Fitting a helical minibinder to a glycosyltransferase domain

The site on this Bacteroidales alpha 1,4-glycosyltransferase domain-containing protein mixes aromatic and aliphatic side chains with charged ones. A binder must cover the oily surface while finding partners, or water, for the charges. Here a 67-residue minibinder does so mainly with two helices. Structures and binding changes alike are computed by a model, not measured.

Target sequence: MIPKVVHYCWFGRNPLPALAVKCIKSWQKYLPDYEIREWNEDNFDVNIIPYTQEAYRAKKYAFVSDYARFWILYKYGGLYFDTDVEIIKPIDDIIARGSFMGCQIDIYTTDGLPAVNPGLGLGAVVGLGFYREMLELYARIHFLNSDGNLNLKTVVHYTTEQLCEHGLGKQDGIQQIADIWIYAKEYFCPLDVFLQMNMTVNSRTIHHFSASWLPWHKQFIKKLKRRLGYSFSTKFRHFLVKYGFLKK

Starting binder: MRPYTEEEFDRHLDELEAVMARIAASESGSSPGAVLSPEELAATKRREDEIMLEIFRRLWETIEINR

Predicted starting complex, target first:
Amino acid sequence: MIPKVVHYCWFGRNPLPALAVKCIKSWQKYLPDYEIREWNEDNFDVNIIPYTQEAYRAKKYAFVSDYARFWILYKYGGLYFDTDVEIIKPIDDIIARGSFMGCQIDIYTTDGLPAVNPGLGLGAVVGLGFYREMLELYARIHFLNSDGNLNLKTVVHYTTEQLCEHGLGKQDGIQQIADIWIYAKEYFCPLDVFLQMNMTVNSRTIHHFSASWLPWHKQFIKKLKRRLGYSFSTKFRHFLVKYGFLKK
Amino acid sequence: MRPYTEEEFDRHLDELEAVMARIAASESGSSPGAVLSPEELAATKRREDEIMLEIFRRLWETIEINR
């Protein structure tokens, strides 16, 4: 069974921002019998593989967490959330069903779009084979490329690619791959890249994407809406539905 | 893989606006010179989709990069 512990990573030695405190409080509210465990430089070896060492040295702490979450859950099991994930409805049934992941984009569109995002939330039994595969994958790669540039390929790309090797289908809804239930976007990712909330009766958590509140992203979305005028016109909405950016 | 720059974003929006305007003018029939052949219209609509998809891809990637 999935152990009654919620893990999160916080590298970089900075205070938790207000959003992270709010999100962690939501975990305590909905999972009152769970231990909540912070992982940081004091209890996780950021030098465990070249990838994490290089990411840490570059101050790209989220990339350290991308590996660390798989290592922690492989070893200890339990739940994992990024610190900008808020629980808004009970998830006890999801946990009881078995190991799980969620999608940031519904998987029925084109090759090459990264869909499955482990940061939305994970549940795992100890020693899950898929997690071992992700650990082995990361052990073979570097965060610092041979040309001196950073390898900015993300955990969403790596995770989606590896699930596709296990037969991840281009279908709407929930599917089980490699002993993991893969949940549709509506469950764990109702906030879209355009900062619109697309809640359904199935929505259980909100990933706030704290980086998406940065001035650059807000300005890009504002400019897009101003220039297109009808960014969600019938034609544009059809495109968004076709490629899994909106549920219709 | 690199963050989406404002310059790149502006170029994509410029092309998207132009493509959308070409399609709208052709479908309205407001000027005989604006009417695209069926093949030209189909190609222009494919380009519209490609640009929109590239914008979405770059926005999502940049969110992940800037974590």

Each candidate is made from, and compared with, the best design so far, called the reference. Edited positions are the binder's, and the residues they touch are the target's.

1. The edit is I to Q at position 63, in helix 2, where isoleucine lies against V193, F209, S212, W216 and H217. Should we expect it to leave binding intact, or change it? Prediction: Change it, for the worse. Glutamine reaches only F209 and W213, and its polar amide probably suits these largely nonpolar surroundings poorly.

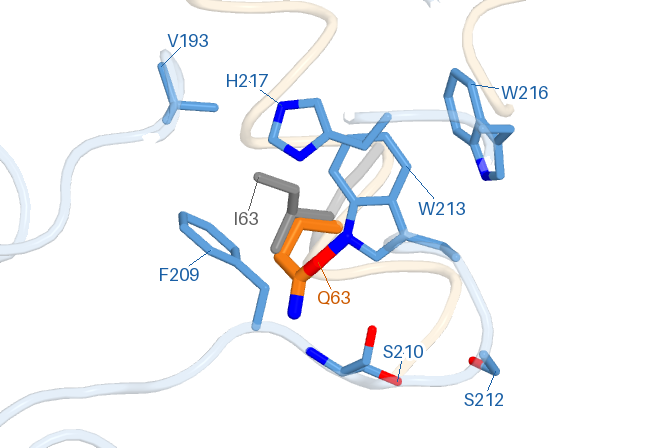
I to Q at position 63 near target V193, F209, W213 and W216, with the old side chain gray, the new one orange and target residues blue. Dashes in these pictures mark polar contacts in a single prediction; the description keeps to bonds found in a majority of the models.

2. The edits are R to K at position 2, W to F at position 60 and I to L at position 63. The loop arginine has no lasting contact, tryptophan in helix 2 touches Q104, I105, V193, F209 and F245, and isoleucine sits as above. Is this candidate an improvement or a regression? Prediction: An improvement, and it becomes the reference. Lysine also stays free. Phenylalanine keeps Q104 and V193 and adds P114, T154 and V156, while leucine trades F209 for A211. The nonpolar replacements may fit better, but no edit can be credited alone.

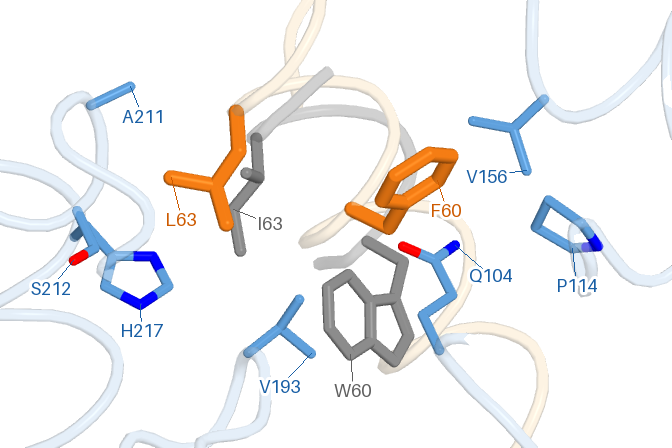
W to F at position 60 and I to L at position 63, near target Q104, V156, V193 and H217.

3. In helix 1, the binder's L13 rests on K223 and R227. If we introduce L to Q at position 13, should the binder improve? Prediction: No, expect a steep decline. Glutamine keeps both neighbours, adds L224 and hydrogen-bonds to the K223 backbone. The contacts alone do not explain the loss, though burying an amide against the hydrocarbon stems of these side chains may be costly.

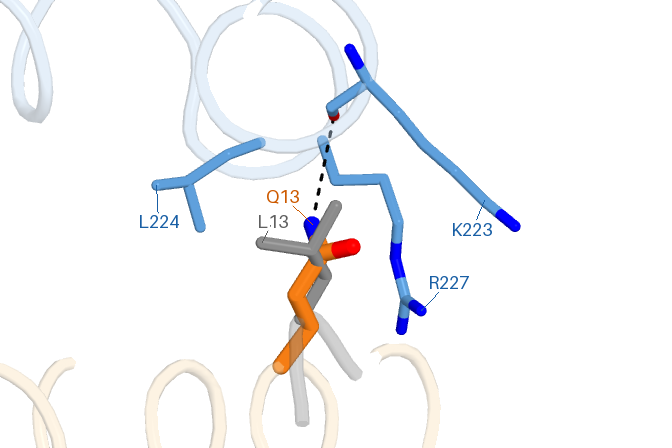
L to Q at position 13, near target K223, L224 and R227.

4. The binder's F60 touches Q104, P114, T154, V156 and V193. Does F to L at position 60 reduce affinity? Prediction: No, affinity seems to increase, and the edit is carried forward. Leucine contacts Q104, V193 and F209, and the binder's L53 picks up F245. A smaller nonpolar side chain may let helix 2 settle more comfortably.

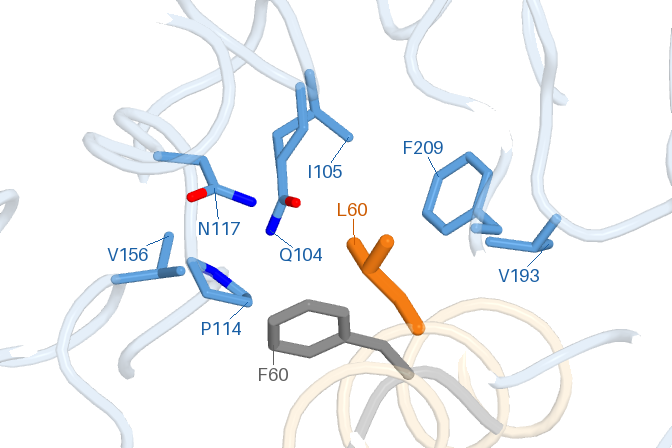
F to L at position 60, near target Q104, P114, V193 and F209.

5. The edits are E to Y at position 17, R to Q at position 57 and L to I at position 60. Glutamate in helix 1 forms a salt bridge with R227; in helix 2, arginine leans on L113 and leucine on Q104, V193 and F209. How is recognition of the target affected? Prediction: Recognition suffers badly. Tyrosine lies against R227 without a charge to pair with it, glutamine hydrogen-bonds to the Y108 backbone, and isoleucine exchanges V193 for I105. The lost salt bridge is a plausible cause, but the edits cannot be separated.

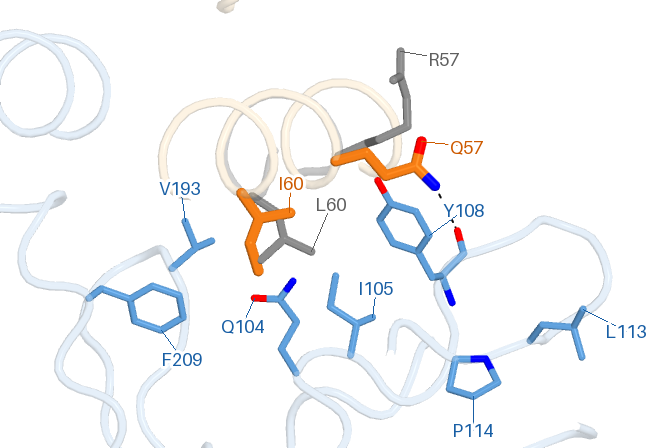
L to I at position 60 and R to Q at position 57, near target I105, Y108, L113 and V193.

6. Late in helix 2, the binder's T62 touches W216. Does T to W at position 62 strengthen the binder's hold? Prediction: No, binding gets weaker. Tryptophan adds A211, L214 and H217, but the binder's L59 loses V193 and its E6 loses F220. The bulky ring may gain its contacts by displacing others.

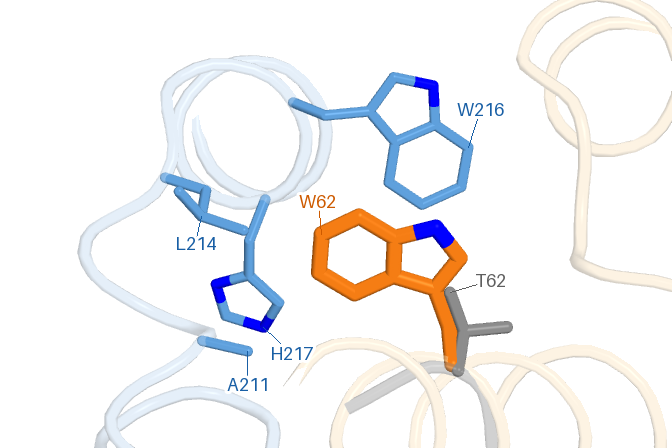
T to W at position 62, near target A211, L214, W216 and H217.

7. Midway along helix 2, the binder's F56 meets I105, V193, F194, L240 and F245. Should we expect F to T at position 56 to leave binding intact, or change it? Prediction: Change it, for the better, so this candidate becomes the reference. Threonine retains just F194 and F245, while the binder's L13 gains L224, M20 gains S231 and L53 gains L113. Removing the ring may allow both helices to seat better.

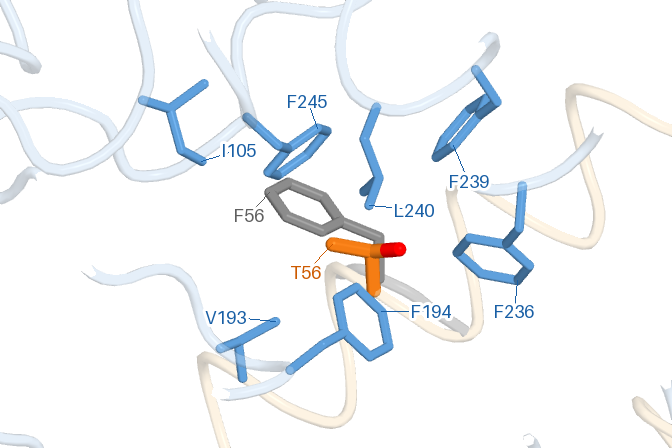
F to T at position 56, near target V193, F194, L240 and F245.

8. The edit is L to P at position 53, where leucine in helix 2 contacts L113, F239, Y243 and F245. Is this an improvement or a regression for binding? Prediction: A regression. Proline keeps only F239 and Y243. It covers less of the oily patch and, lacking a backbone NH, may also disturb the helix.

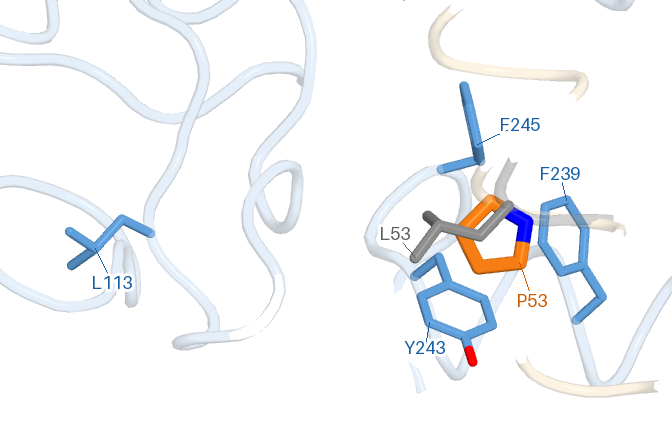
L to P at position 53, near target L113, F239, Y243 and F245.

9. The binder's F9, in helix 1, nestles among F220, K223 and L224. If we introduce F to G at position 9, should the binder improve? Prediction: No, expect a large decline. Glycine only grazes F220. The ring's nonpolar packing is gone, and a more flexible backbone probably loosens the helix too.

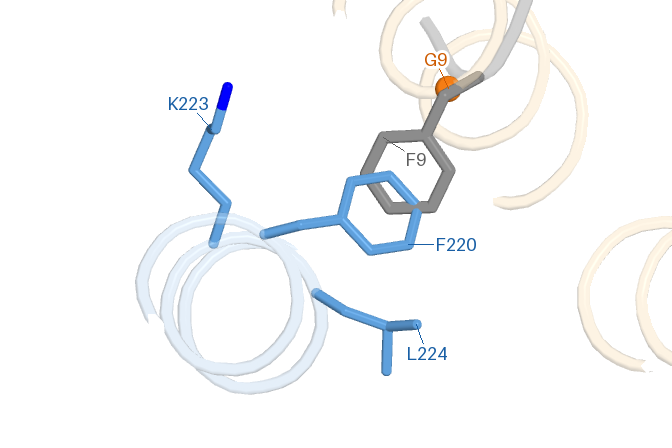
F to G at position 9, near target F220, K223 and L224.

10. The edits are L to D at position 53, L to F at position 63 and R to K at position 67. The first leucine covers L113, F239, Y243 and F245, and the second F209, W216 and H217. The terminal arginine touches A62 and pairs with D66, close to the like charge of R69. Do these edits reduce affinity? Prediction: Yes, affinity seems to fall sharply. Aspartate hydrogen-bonds to T109, T110 and Y243, phenylalanine lies on H207 and F209, and lysine pairs with D82. The new polar bonds may not repay the lost nonpolar packing, though no edit is isolated.

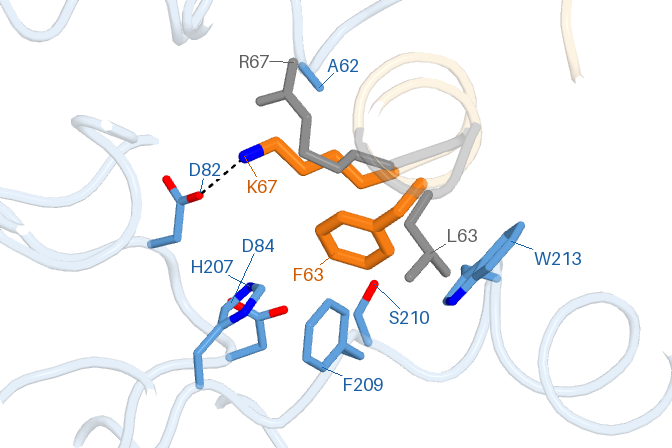
L to F at position 63 and R to K at position 67, near target A62, D82, H207 and F209.

11. In the current reference, the binder's L60 sits against I105, V193 and F245. What does L to E at position 60 do to recognition? Prediction: Recognition suffers. Glutamate hydrogen-bonds to Q104 and still touches I105 and V193, but loses F245. One hydrogen bond probably cannot offset drawing a charge out of water into an oily setting.

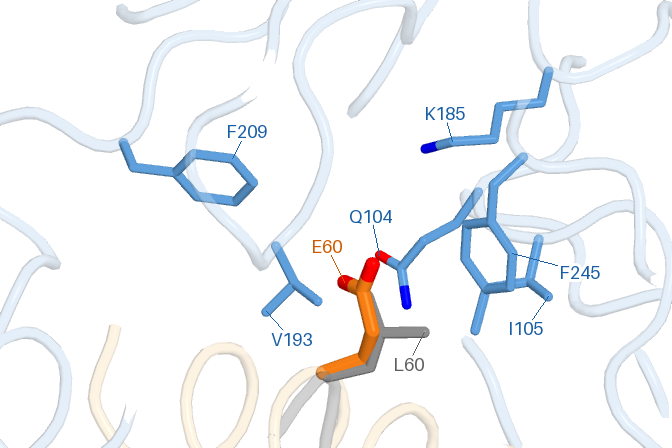
L to E at position 60, near target Q104, I105, V193 and F245.

12. The binder's L63 lies among the rings of F209, W216 and H217. Does L to S at position 63 strengthen its hold? Prediction: No, binding gets much weaker. Serine touches F209 and W213 and loses W216 and H217, as glutamine did. Both results suggest that this spot needs a sizeable nonpolar side chain.

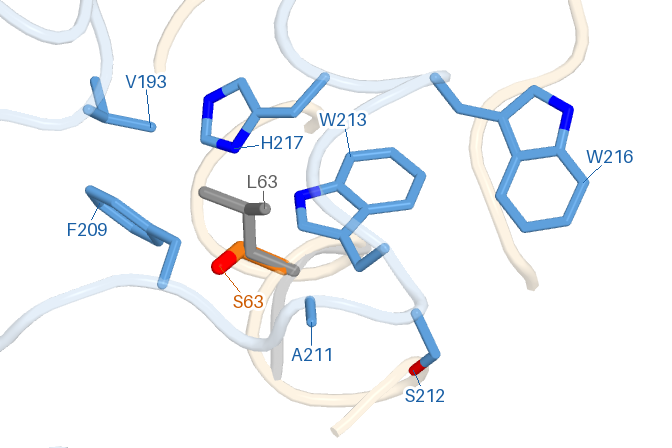
L to S at position 63, near target F209, W213, W216 and H217.

13. The binder's terminal R67 touches A62 and forms a salt bridge with D66, near R69. Should we expect R to P at position 67 to leave binding intact, or change it? Prediction: Change it, greatly for the worse. Proline keeps only A62. The salt bridge probably outweighs any repulsion from R69, although proline's rigid backbone could also contribute.

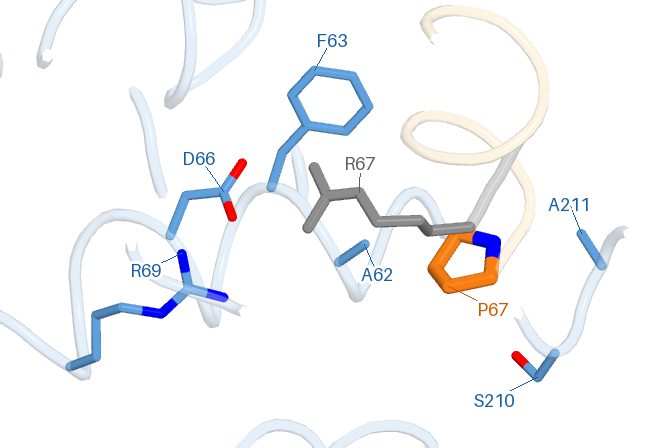
R to P at position 67, near target A62, D66 and R69.

14. The edit is E to L at position 61, where glutamate in helix 2 hydrogen-bonds to H157. Is this an improvement or a regression for binding? Prediction: A regression. Leucine merely brushes L152 and T154, and the binder's M1 loses L152, K153 and H157. The hydrogen bond may help organise this edge of the interface.

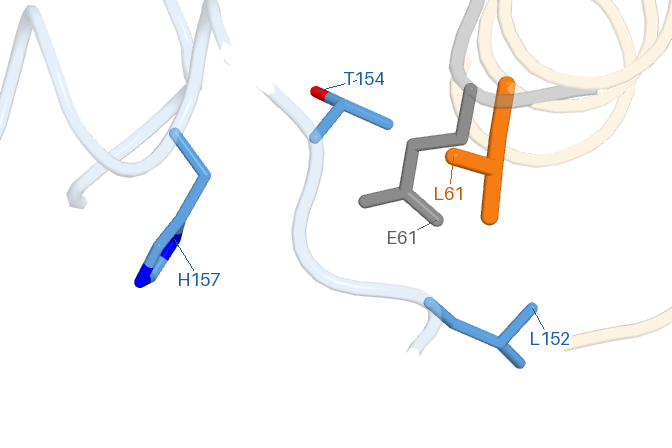
E to L at position 61, near target L152, T154 and H157.

15. The binder's L13 now contacts K223, L224 and R227. If we introduce L to F at position 13, should the binder improve? Prediction: No, expect a large decline. Phenylalanine loses K223, and the binder's F9 and L16 give up contacts nearby. Since glutamine also fares badly here, the position seems to need leucine's shape as well as its nonpolar character.

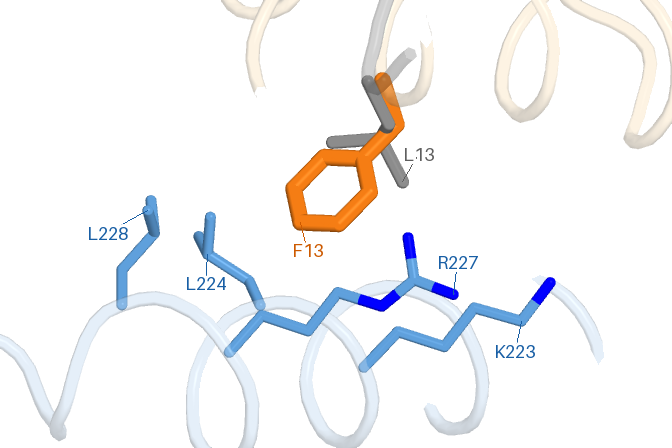
L to F at position 13, near target K223, L224 and R227.

16. The reference retains the hydrogen bond from binder E61 to H157. Does E to A at position 61 reduce affinity? Prediction: Yes, affinity seems to decrease. Alanine makes no lasting contact, and the binder's M1 again loses K153 and H157. With small and large nonpolar replacements both doing worse, the missing hydrogen bond is the likely common cause.

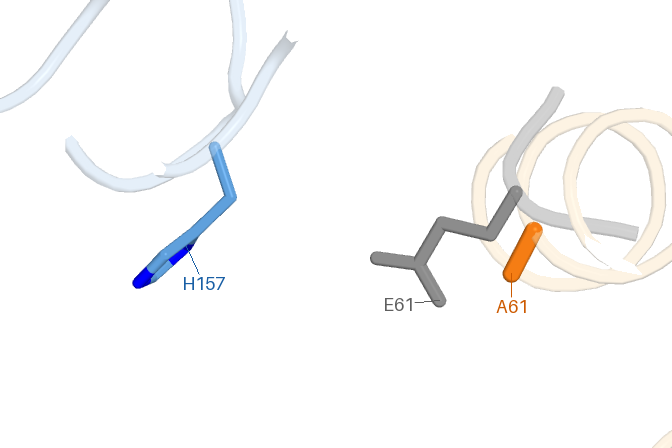
E to A at position 61, near target H157.

The best design is candidate 7, predicted to bind far better than the start. It carries R to K at position 2, F to T at position 56, W to L at position 60 and I to L at position 63.

Final binder: MKPYTEEEFDRHLDELEAVMARIAASESGSSPGAVLSPEELAATKRREDEIMLEITRRLLETLEINR

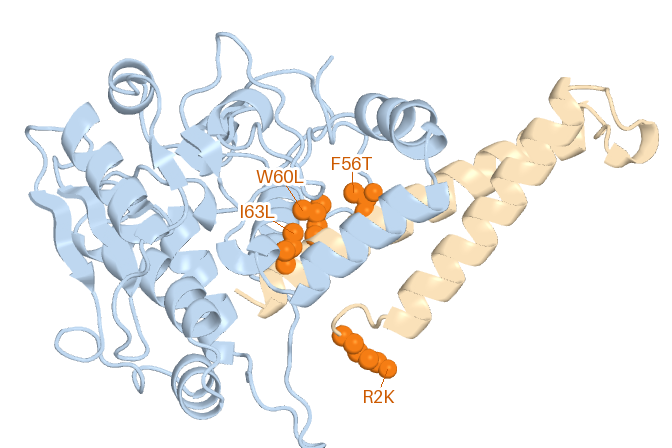
The whole final complex, with the target pale blue, the binder pale orange and side chains that differ from the start as orange spheres.

The predictions favor a nonpolar core with well-matched sizes. On helix 1, binder F9 and L13 cover the target's F220, K223 and L224. On helix 2, L53 covers the patch around target F239 and Y243, L60 meets target I105 and V193, and L63 sits by target F209 and W216. Threonine is preferred to phenylalanine at position 56 and to tryptophan at 62, and leucine to phenylalanine at 13 and 60.

Around that core, they favor keeping binder E61 for target H157 and binder R67 for target D66. Acidic residues on helix 1 also pair with target K223 and R227, though none is tested alone. The predictions argue against polar side chains at binder positions 13, 60 and 63, glycine at 9, proline at 53 or 67, and adding bulk simply to gain contacts.